# Tuning a minibinder against a Prevotellaceae immunity protein

The target is an Immunity protein 30 domain-containing protein from Prevotellaceae.

Target sequence: MDKIAEIKKEIEIIDTVDDSNISDLEALCEDIIELNNEGWDTAILMDPLFRILEKNPEFDFGMPGQIVHTLEKYYKKGLEQELFKSLNRKPTFYTLWMLNRIINGTSDSKEKECYLEMLRNILQMEIPDYLKEQTQYLINLYL

Starting minibinder: VSDSLLRFAIFIARDNVYDLIHRPGFDEEALMAQLEATVRFLLENAETPEQEERVREAYREIVAGLEEAARQ

Predicted starting complex, target first:
Amino acid sequence: MDKIAEIKKEIEIIDTVDDSNISDLEALCEDIIELNNEGWDTAILMDPLFRILEKNPEFDFGMPGQIVHTLEKYYKKGLEQELFKSLNRKPTFYTLWMLNRIINGTSDSKEKECYLEMLRNILQMEIPDYLKEQTQYLINLYL
Amino acid sequence: VSDSLLRFAIFIARDNVYDLIHRPGFDEEALMAQLEATVRFLLENAETPEQEERVREAYREIVAGLEEAARQ
């Protein structure tokens, strides 16, 4: 089993994140960054990291935290597509925050309108009221 | 506002100021106008003195960080 496949399995088995395992998760993220810097194609590792955020919607990973930091290495290298998949599965504090950072980095008005439409679609999902409030806040921020 | 929205809005405001000032061609006037509109909105909708103080503290911290970055 290659290194990338091992890392993928190690992340996939993490369900609840807490003080007992956050350091192990952060070490795995550092390993991903090392492999990426060495030229390996690590993009398959985005999905399990997004699923960690989805499974732990109330955990404070930091500002932005190692998971978000690692994922943002894929900006314009597949990040947007995987982020949209994650948002369609289960929006969270951090994935809404990541979408905001993408909108702020976007100068193309047509692309920006696509992201605003994404926010409107999220608002229609079956999600907790606090996430609807956060989603609506982002929509209002960019009108 | 809910405490959840207050926390989110503060994170967004802080991130927008600090992240965007390091990008080429950022519009400082627009960024400051957005920050001030955010603070005004949150203060007008604060439900407790604790929420109000949290917003004012966040504004001071963000502005102090911006002034520090401007000296670099």
């Amino acid at each position: 089993m290659d290194k990338i496949a091992e890392i993928k399995k190690e992340i996939e088995i993490i369900d609840t994140v807490d003080d007992s395992n956050i350091s192990d998760l952060e070490a795995l993220c550092e390993d991903i960054i090392e492999l990426n810097n060495e030229g390996w194609d690590t993009a398959i590792l985005m999905d399990p990291l997004f699923r960690i955020l989805e499974k732990n919607p109330e955990f404070d990973f930091g500002m932005p935290g190692q998971i978000v930091h690692t994922l943002e290495k894929y900006y314009k290298k597949g990040l947007e597509q995987e982020l949209f998949k994650s948002l369609n599965r289960k929006p969270t504090f951090y994935t809404l925050w990541m979408l905001n950072r993408i909108i702020n980095g976007t100068s193309d008005s047509k692309e920006k309108e696509c992201y605003l439409e994404m926010l409107r679609n999220i608002l229609q999902m079956e999600i907790p009221d606090y996430l609807k409030e956060q989603t609506q806040y982002l929509i209002n921020l960019y009108l | 506002v809910s405490d959840s929205l207050l926390r989110f809005a503060i994170f967004i405001a802080r991130d927008n100021v600090y992240d965007l000032i390091h990008r080429p061609g950022f519009d400082e006037e627009a960024l400051m106008a957005q920050l001030e509109a955010t603070v005004r909105f949150l203060l007008e909708n604060a439900e407790t003195p604790e929420q109000e103080e949290r917003v004012r503290e966040a504004y001071r911290e963000i502005v102090a960080g911006l002034e520090e970055a401007a000296r670099q």

Every structure and binding change described here is a computational prediction, not an experimental observation.

## 1. Ala9Phe/Arg23Gln

How well does the binder bind after Ala9Phe/Arg23Gln? Far less well than before, the prediction says.

In the starting binder, Ala9 on helix 1 rests against target Tyr137, while loop residue Arg23 only grazes target Arg101, Asn104 and Gly105. The mutant cannot be placed reliably on the target. Phenylalanine may be too bulky beside Tyr137, though the two mutations are not separated here.

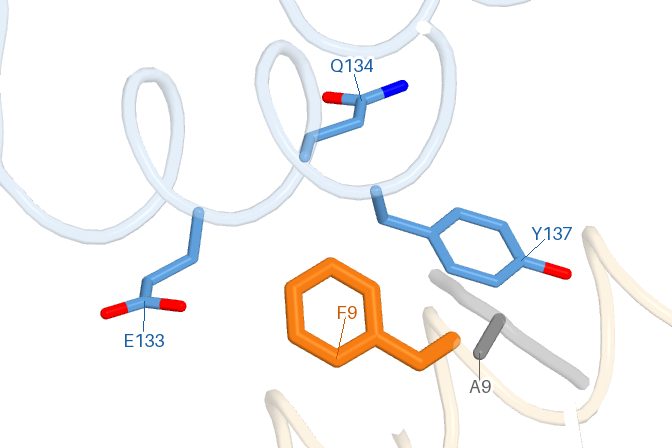
Binder mutation Ala9Phe, with the old side chain gray, the new one orange, and target Glu133, Gln134 and Tyr137 blue. Only one of the repeated predictions is pictured each time, with dashes for its possible hydrogen bonds; the description keeps to bonds found in a majority of the models.

## 2. Phe8Ile/Leu20Gly

Is it true that Phe8Ile/Leu20Gly leaves binding unaffected? No, predicted binding drops sharply.

Binder Phe8, on helix 1, nestles among target Phe93, Leu96, Gln134, Tyr137 and Leu138, whereas binder Leu20 makes no lasting contact. No dependable complex emerges for the mutant. Isoleucine probably cannot fill this largely hydrophobic pocket as a ring does, and glycine may also loosen the helix.

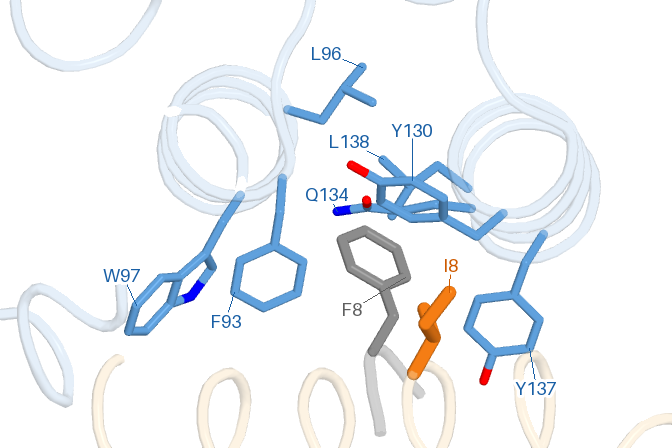
Phe8Ile among target residues including Phe93, Leu96, Tyr137 and Leu138.

## 3. Ala9Glu/Arg14Met

Does Ala9Glu/Arg14Met strengthen, weaken or preserve binding? It weakens it, by the computed estimate.

Both helix 1 positions keep their partners, Glu9 against target Tyr137 and Met14 against target Met63. Some contacts appear elsewhere, but binder Ile12 loses target Trp97 and Leu138, and binder Asn16 loses its hydrogen bond to target Asn100. The helix may be shifting to accommodate a longer, charged residue beside Tyr137.

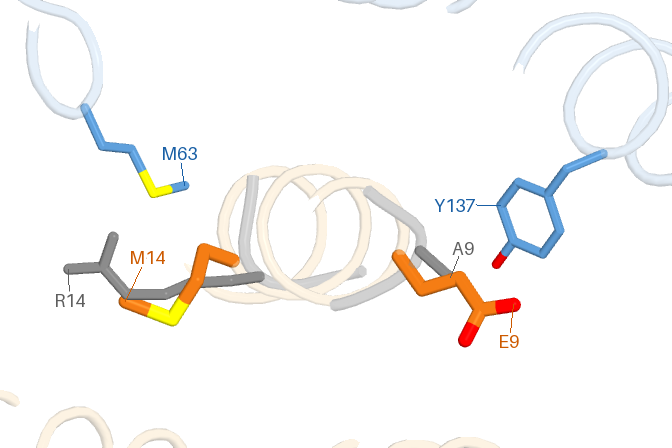
Ala9Glu/Arg14Met with target Met63 and Tyr137.

## 4. Phe8Val/Asn16Phe

What should we expect Phe8Val/Asn16Phe to do to binding? It is predicted to weaken it greatly.

Valine is much smaller than the binder's pocket-filling Phe8, and phenylalanine cannot reproduce the hydrogen bonds from binder Asn16 to target Asn100 and Asn104. Either loss could matter, but the mutant's placement is too uncertain to tell.

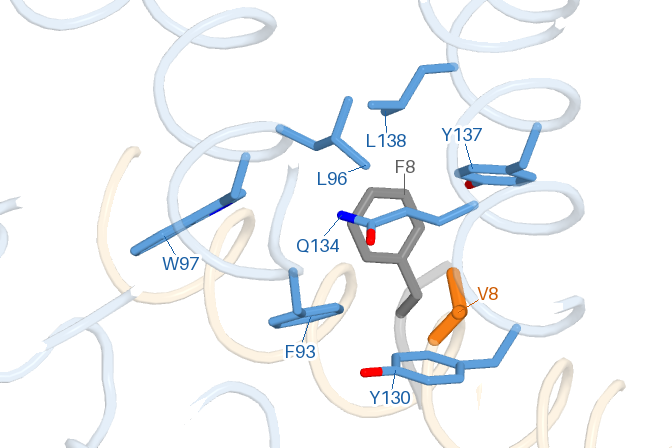
Phe8Val with target residues including Phe93, Trp97, Gln134 and Tyr137.

## 5. Ala9Asp/Leu20Phe

True or false: the Ala9Asp/Leu20Phe mutant and the best design so far bind about equally? False; modelled binding is far worse.

There is no trustworthy bound structure to inspect. Binder Leu20 has no stable partner to lose, so suspicion falls on position 9, where aspartate would put a charge against target Tyr137. It also supports a helix less well than alanine.

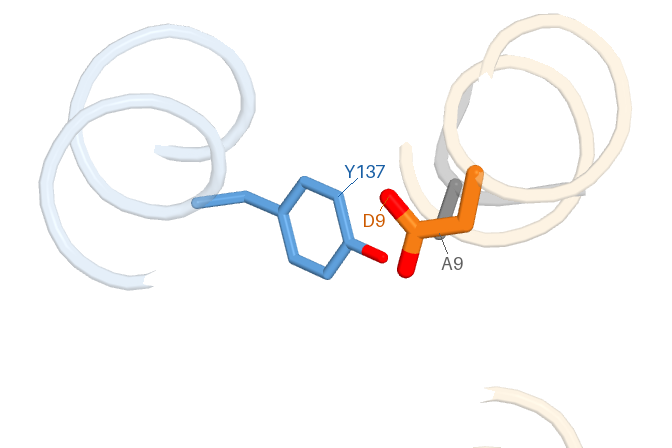
Ala9Asp beside target Tyr137.

## 6. Leu5Ala/Arg7Thr

After Leu5Ala/Arg7Thr, how well does the design bind? It is expected to bind much less well.

Early in binder helix 1, Leu5 lies across target Glu133, Gln134 and Tyr137, while alanine reaches only Glu133. Binder Arg7 leans on target Phe93, a contact threonine gives up. Binder Ile12 picks up Tyr137, but the shorter side chains seem to leave too much surface uncovered.

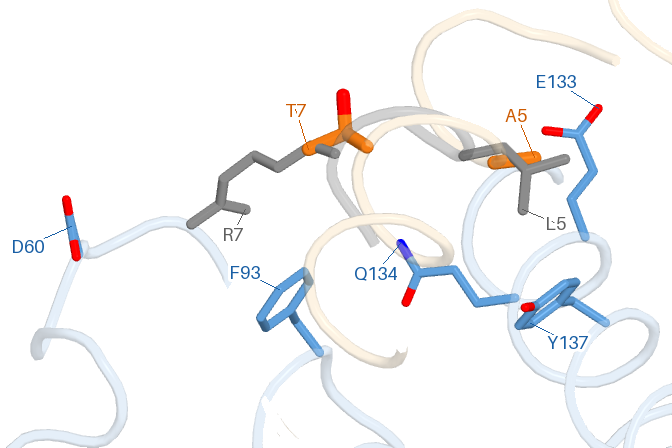
Leu5Ala/Arg7Thr with target Asp60, Phe93, Glu133, Gln134 and Tyr137.

## 7. Phe8Trp/Asp15Leu

Would Phe8Trp/Asp15Leu leave binding as it is? No, computed binding falls steeply.

The mutant finds no convincing position on the target. Tryptophan may overfill the pocket that holds binder Phe8. Further along the helix, leucine cannot supply binder Asp15's hydrogen bond to target Trp97 or its salt bridge with target Arg101.

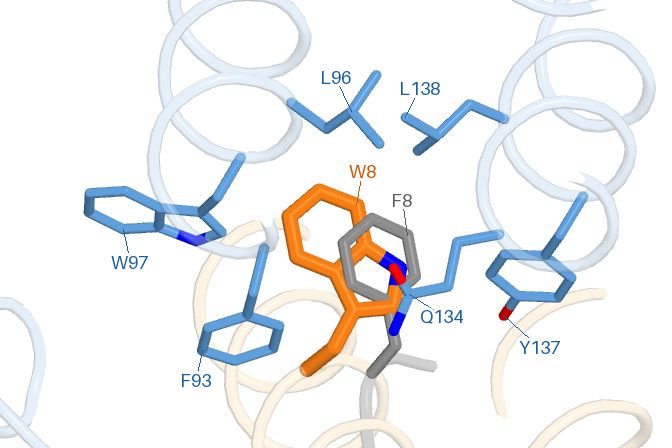
Phe8Trp among target residues including Phe93, Leu96, Trp97 and Leu138.

## 8. Phe11Met/Asp15Ser

Is Phe11Met/Asp15Ser likely to strengthen, weaken or preserve binding? It strengthens it greatly, by this prediction.

On binder helix 1, Met11 keeps phenylalanine's contacts with target Met63, Phe93 and Trp97, adding target Pro64 and a backbone hydrogen bond to Trp97. Binder Ser15 gives up the salt bridge with target Arg101 but still touches it and still hydrogen-bonds to Trp97. Binder Phe8 now reaches Trp97 too, and binder Arg7 bonds to target Tyr94.

A flexible methionine and a small serine plausibly let the helix settle around Trp97, though neither earns the credit alone. Both mutations are carried forward.

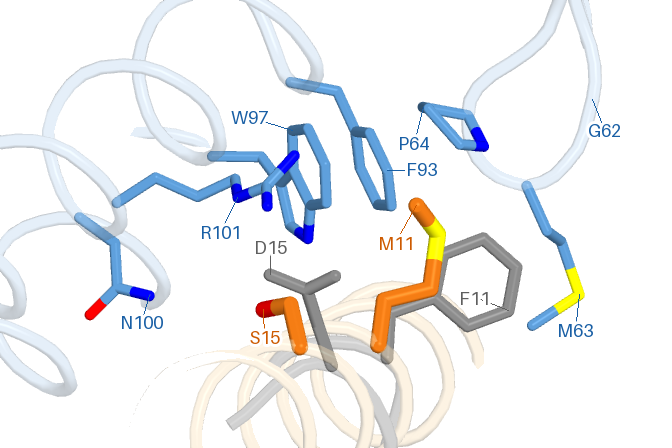
Phe11Met/Asp15Ser with target residues including Met63, Pro64, Trp97 and Arg101.

## 9. Ala9Gly/Thr38Ile

What, if anything, does Ala9Gly/Thr38Ile do to binding? It is expected to weaken it relative to the new best design.

Glycine removes binder Ala9's contact with target Tyr137. On binder helix 2, Thr38 only brushes Tyr137, while isoleucine meets target Leu141. Meanwhile, binder Ile12 loses target Trp97, Asn100 and Leu138. The lost packing, perhaps with a floppier helix, appears to outweigh the gains.

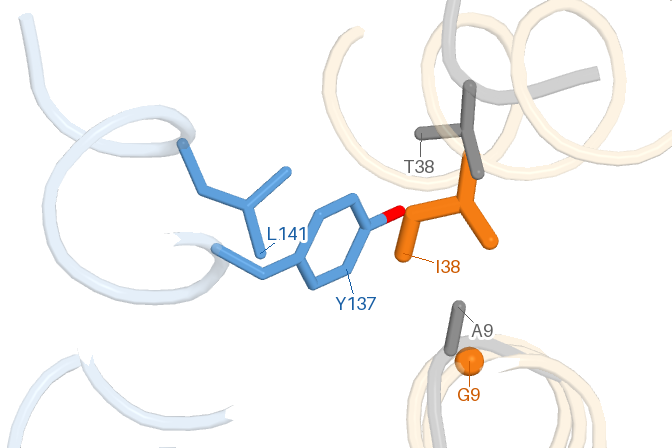
Ala9Gly/Thr38Ile with target Tyr137 and Leu141.

## 10. Arg7Phe/Asn16Ser

The Arg7Phe/Asn16Ser mutant binds about as well as the best design so far: true or false? False; it is predicted to bind worse.

In the current binder, Arg7 touches target Phe93, forms a salt bridge with target Asp60, and hydrogen-bonds to the target's Tyr94 and Gly62 backbone. Phenylalanine offers only packing, on target Met63 and Phe93. Binder Asn16 bonds to target Asn100 and Tyr142, while serine bonds to Asn100 and Asn104. Losing arginine's polar network is a likely cost.

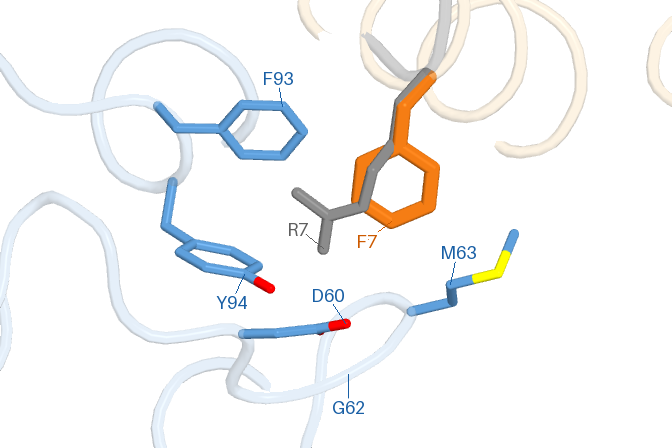
Arg7Phe with target Asp60, Gly62, Met63, Phe93 and Tyr94.

## 11. Arg7Tyr/Ser15Met

How does binding fare after Arg7Tyr/Ser15Met? Far worse than before, as modelled.

Binder Tyr7 keeps only target Phe93, its hydroxyl replacing none of arginine's polar contacts. Binder Met15 still lies against target Trp97 and Arg101 but lacks serine's hydrogen bond. Binder Met11 also loses target Pro64 and its backbone bond to Trp97. Packing alone seems insufficient along this edge.

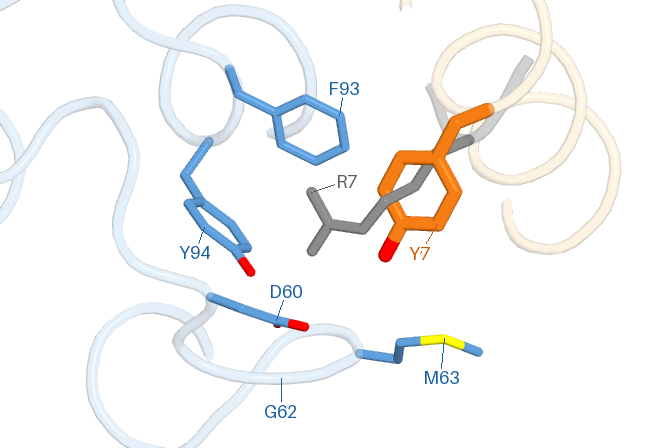
Arg7Tyr with target Asp60, Gly62, Met63, Phe93 and Tyr94.

## 12. Met11Tyr/Ser15Asp

Is binding unaffected by Met11Tyr/Ser15Asp? No, a large drop is predicted.

Binder Tyr11 touches target Met63, Phe93 and Trp97, but loses methionine's Pro64 contact and backbone hydrogen bond. Binder Asp15 restores the salt bridge with target Arg101, while binder Asn16 lets go of target Tyr142. This resembles the starting design, suggesting that a ring paired with aspartate fits poorly here despite the complementary charge.

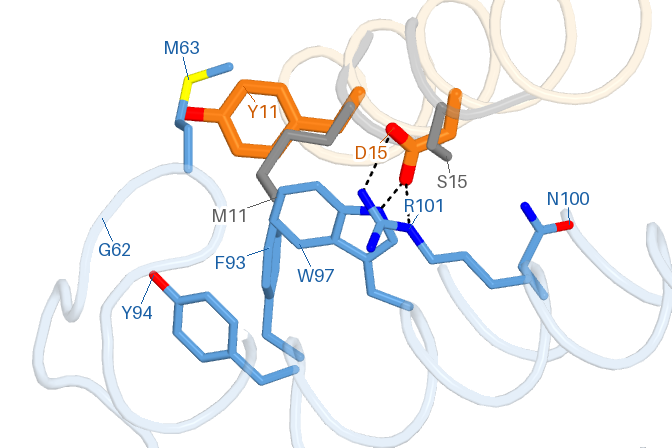
Met11Tyr/Ser15Asp with target residues including Met63, Phe93, Trp97 and Arg101.

## 13. Ser4Asn/Ile12Phe

Will Ser4Asn/Ile12Phe strengthen, weaken or preserve binding? It weakens it severely, by the computed estimate.

On binder helix 1, Ser4 hydrogen-bonds to target Gln134, and Ile12 sits among target Trp97, Asn100 and Leu138. The mutant yields no reliable binding arrangement. Phenylalanine may be too large for this central spot, although a disturbed bond at position 4 could contribute.

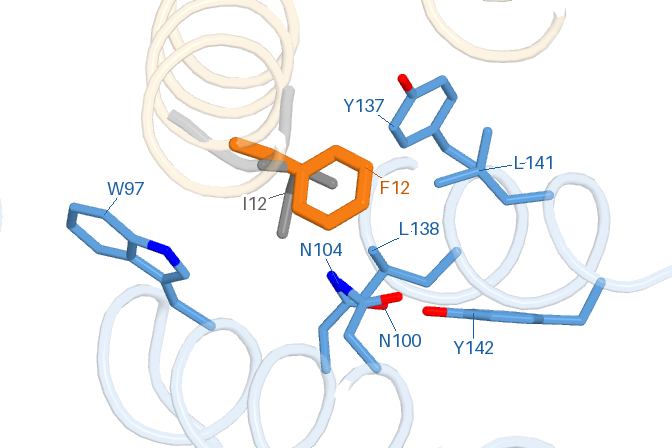
Ile12Phe with target residues including Trp97, Asn100, Leu138 and Leu141.

## 14. Arg23Gln/Gln34Asn

What would you expect Arg23Gln/Gln34Asn to do to binding strength? Essentially nothing, according to the prediction.

Glutamine loses the hydrogen bond that binder Arg23 now makes to the backbone of target Asn104. On binder helix 2, Asn34 touches target Leu141, where Gln34 no longer has a stable contact. These positions may matter little, or gains and losses may cancel. Neither mutation is kept, but the result points toward Ala9Phe as the first mutant's problem.

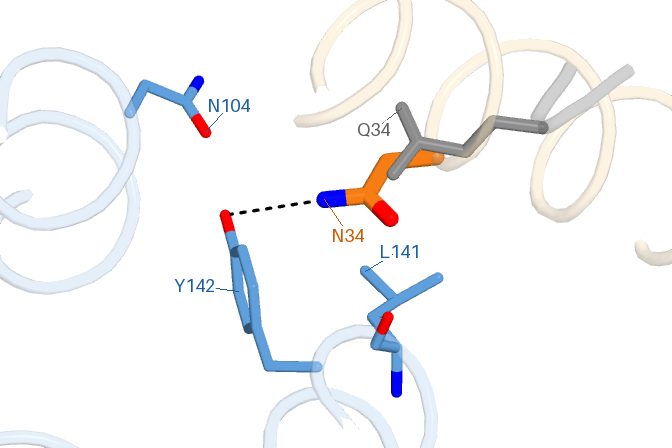
Gln34Asn with target Asn104, Leu141 and Tyr142.

## 15. Ile12Val/Leu20Gln

True or false: Ile12Val/Leu20Gln roughly matches the best design so far? False; this mutant is predicted to bind better.

Binder Val12 keeps isoleucine's contacts with target Asn100 and Leu138 while releasing Trp97. Late in binder helix 1, Leu20 hardly reaches target Asn104, but glutamine hydrogen-bonds to its backbone as binder Arg23 loses that bond. The gain could reflect an easier fit at position 12, a better-placed polar partner at 20, or both. Both mutations are carried forward.

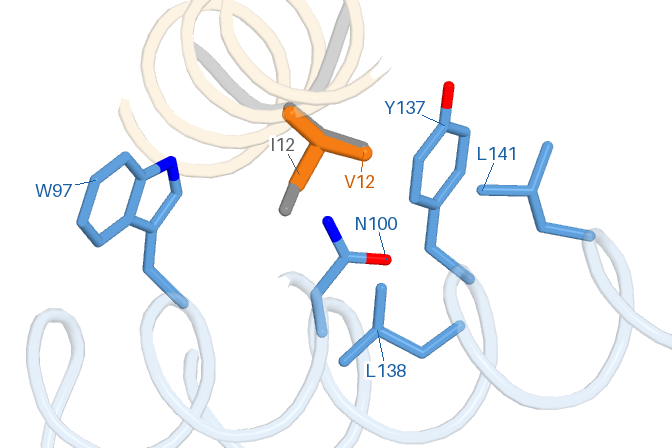
Ile12Val with target Trp97, Asn100, Tyr137, Leu138 and Leu141.

## 16. Ser15Thr/Asn16Thr

How well does the updated design bind after Ser15Thr/Asn16Thr? Less well than before, the calculation suggests.

Binder Thr15 preserves serine's contacts with target Trp97 and Arg101. Binder Thr16 bonds to target Asn104 but loses asparagine's bonds to target Asn100 and Tyr142, and binder Val12 slips off Asn100. Threonine may lack the reach, and adjacent beta-branched residues may strain the helix.

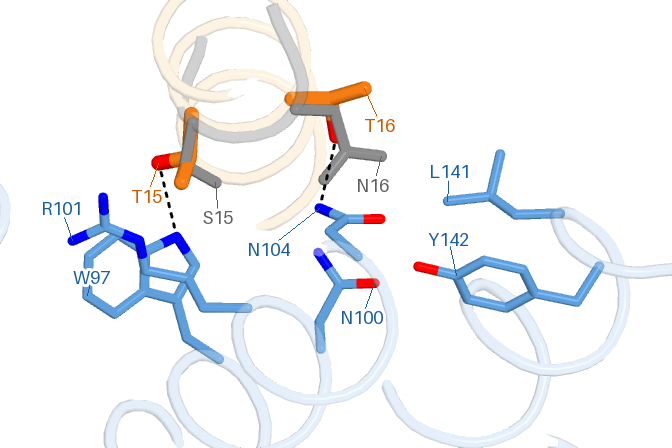
Ser15Thr/Asn16Thr with target residues including Trp97, Asn100, Asn104 and Tyr142.

## 17. Ala9Leu/Asp19Val

Is it true that Ala9Leu/Asp19Val makes no difference to binding? No, modelled binding drops.

On binder helix 1, Val19 trades aspartate's salt bridge with target Arg101 for packing against target Asn104. Binder Leu9 still touches target Tyr137, but binder Leu5 and Phe8 both lose that ring, and binder Ser2 loses its bond to target Glu133. Leucine may crowd out its neighbors, compounding the lost charge pair.

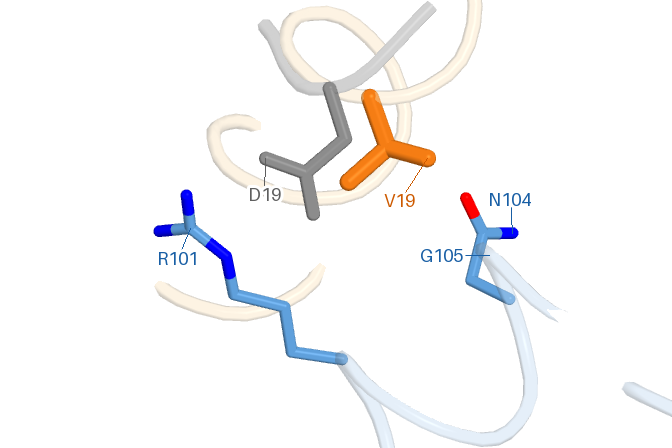
Asp19Val with target Arg101, Asn104 and Gly105.

## What this target wants

The best design overall carries Phe11Met/Ile12Val/Asp15Ser/Leu20Gln. It is predicted to bind far better than the starting design, with a confidently modelled interface.

Final sequence: VSDSLLRFAIMVARSNVYDQIHRPGFDEEALMAQLEATVRFLLENAETPEQEERVREAYREIVAGLEEAARQ

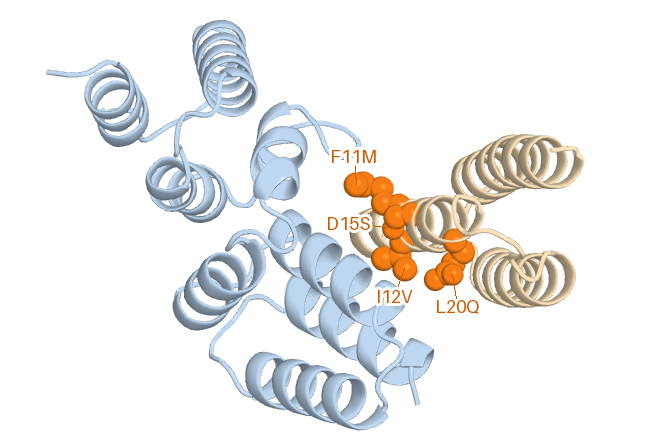
The final complex, with the target pale blue, the binder pale orange and the side chains that differ from the start as orange spheres.

The predictions favor an interface carried by binder helix 1. Because mutations come in pairs, preferences at individual positions remain inferences.

Around target Tyr137, they favor a binder with leucine at 5, phenylalanine at 8 and alanine at 9, with Phe41 lending contact from helix 2. Around target Trp97, they favor flexible methionine at 11, compact valine at 12 and a small hydrogen-bonding serine at 15.

At the edges, they favor polar partners: binder Arg7 for target Asp60, Gly62 and Tyr94, binder Asn16 for target Asn100 and Tyr142, binder Asp19 for target Arg101, and binder Gln20 for the backbone of target Asn104.

In the binder, the predictions argue against replacing Phe8, shortening Leu5, putting anything larger or smaller than alanine at 9, placing rings at 11 or 12, and trading polar contacts at 7, 15, 16 or 19 for hydrophobic bulk.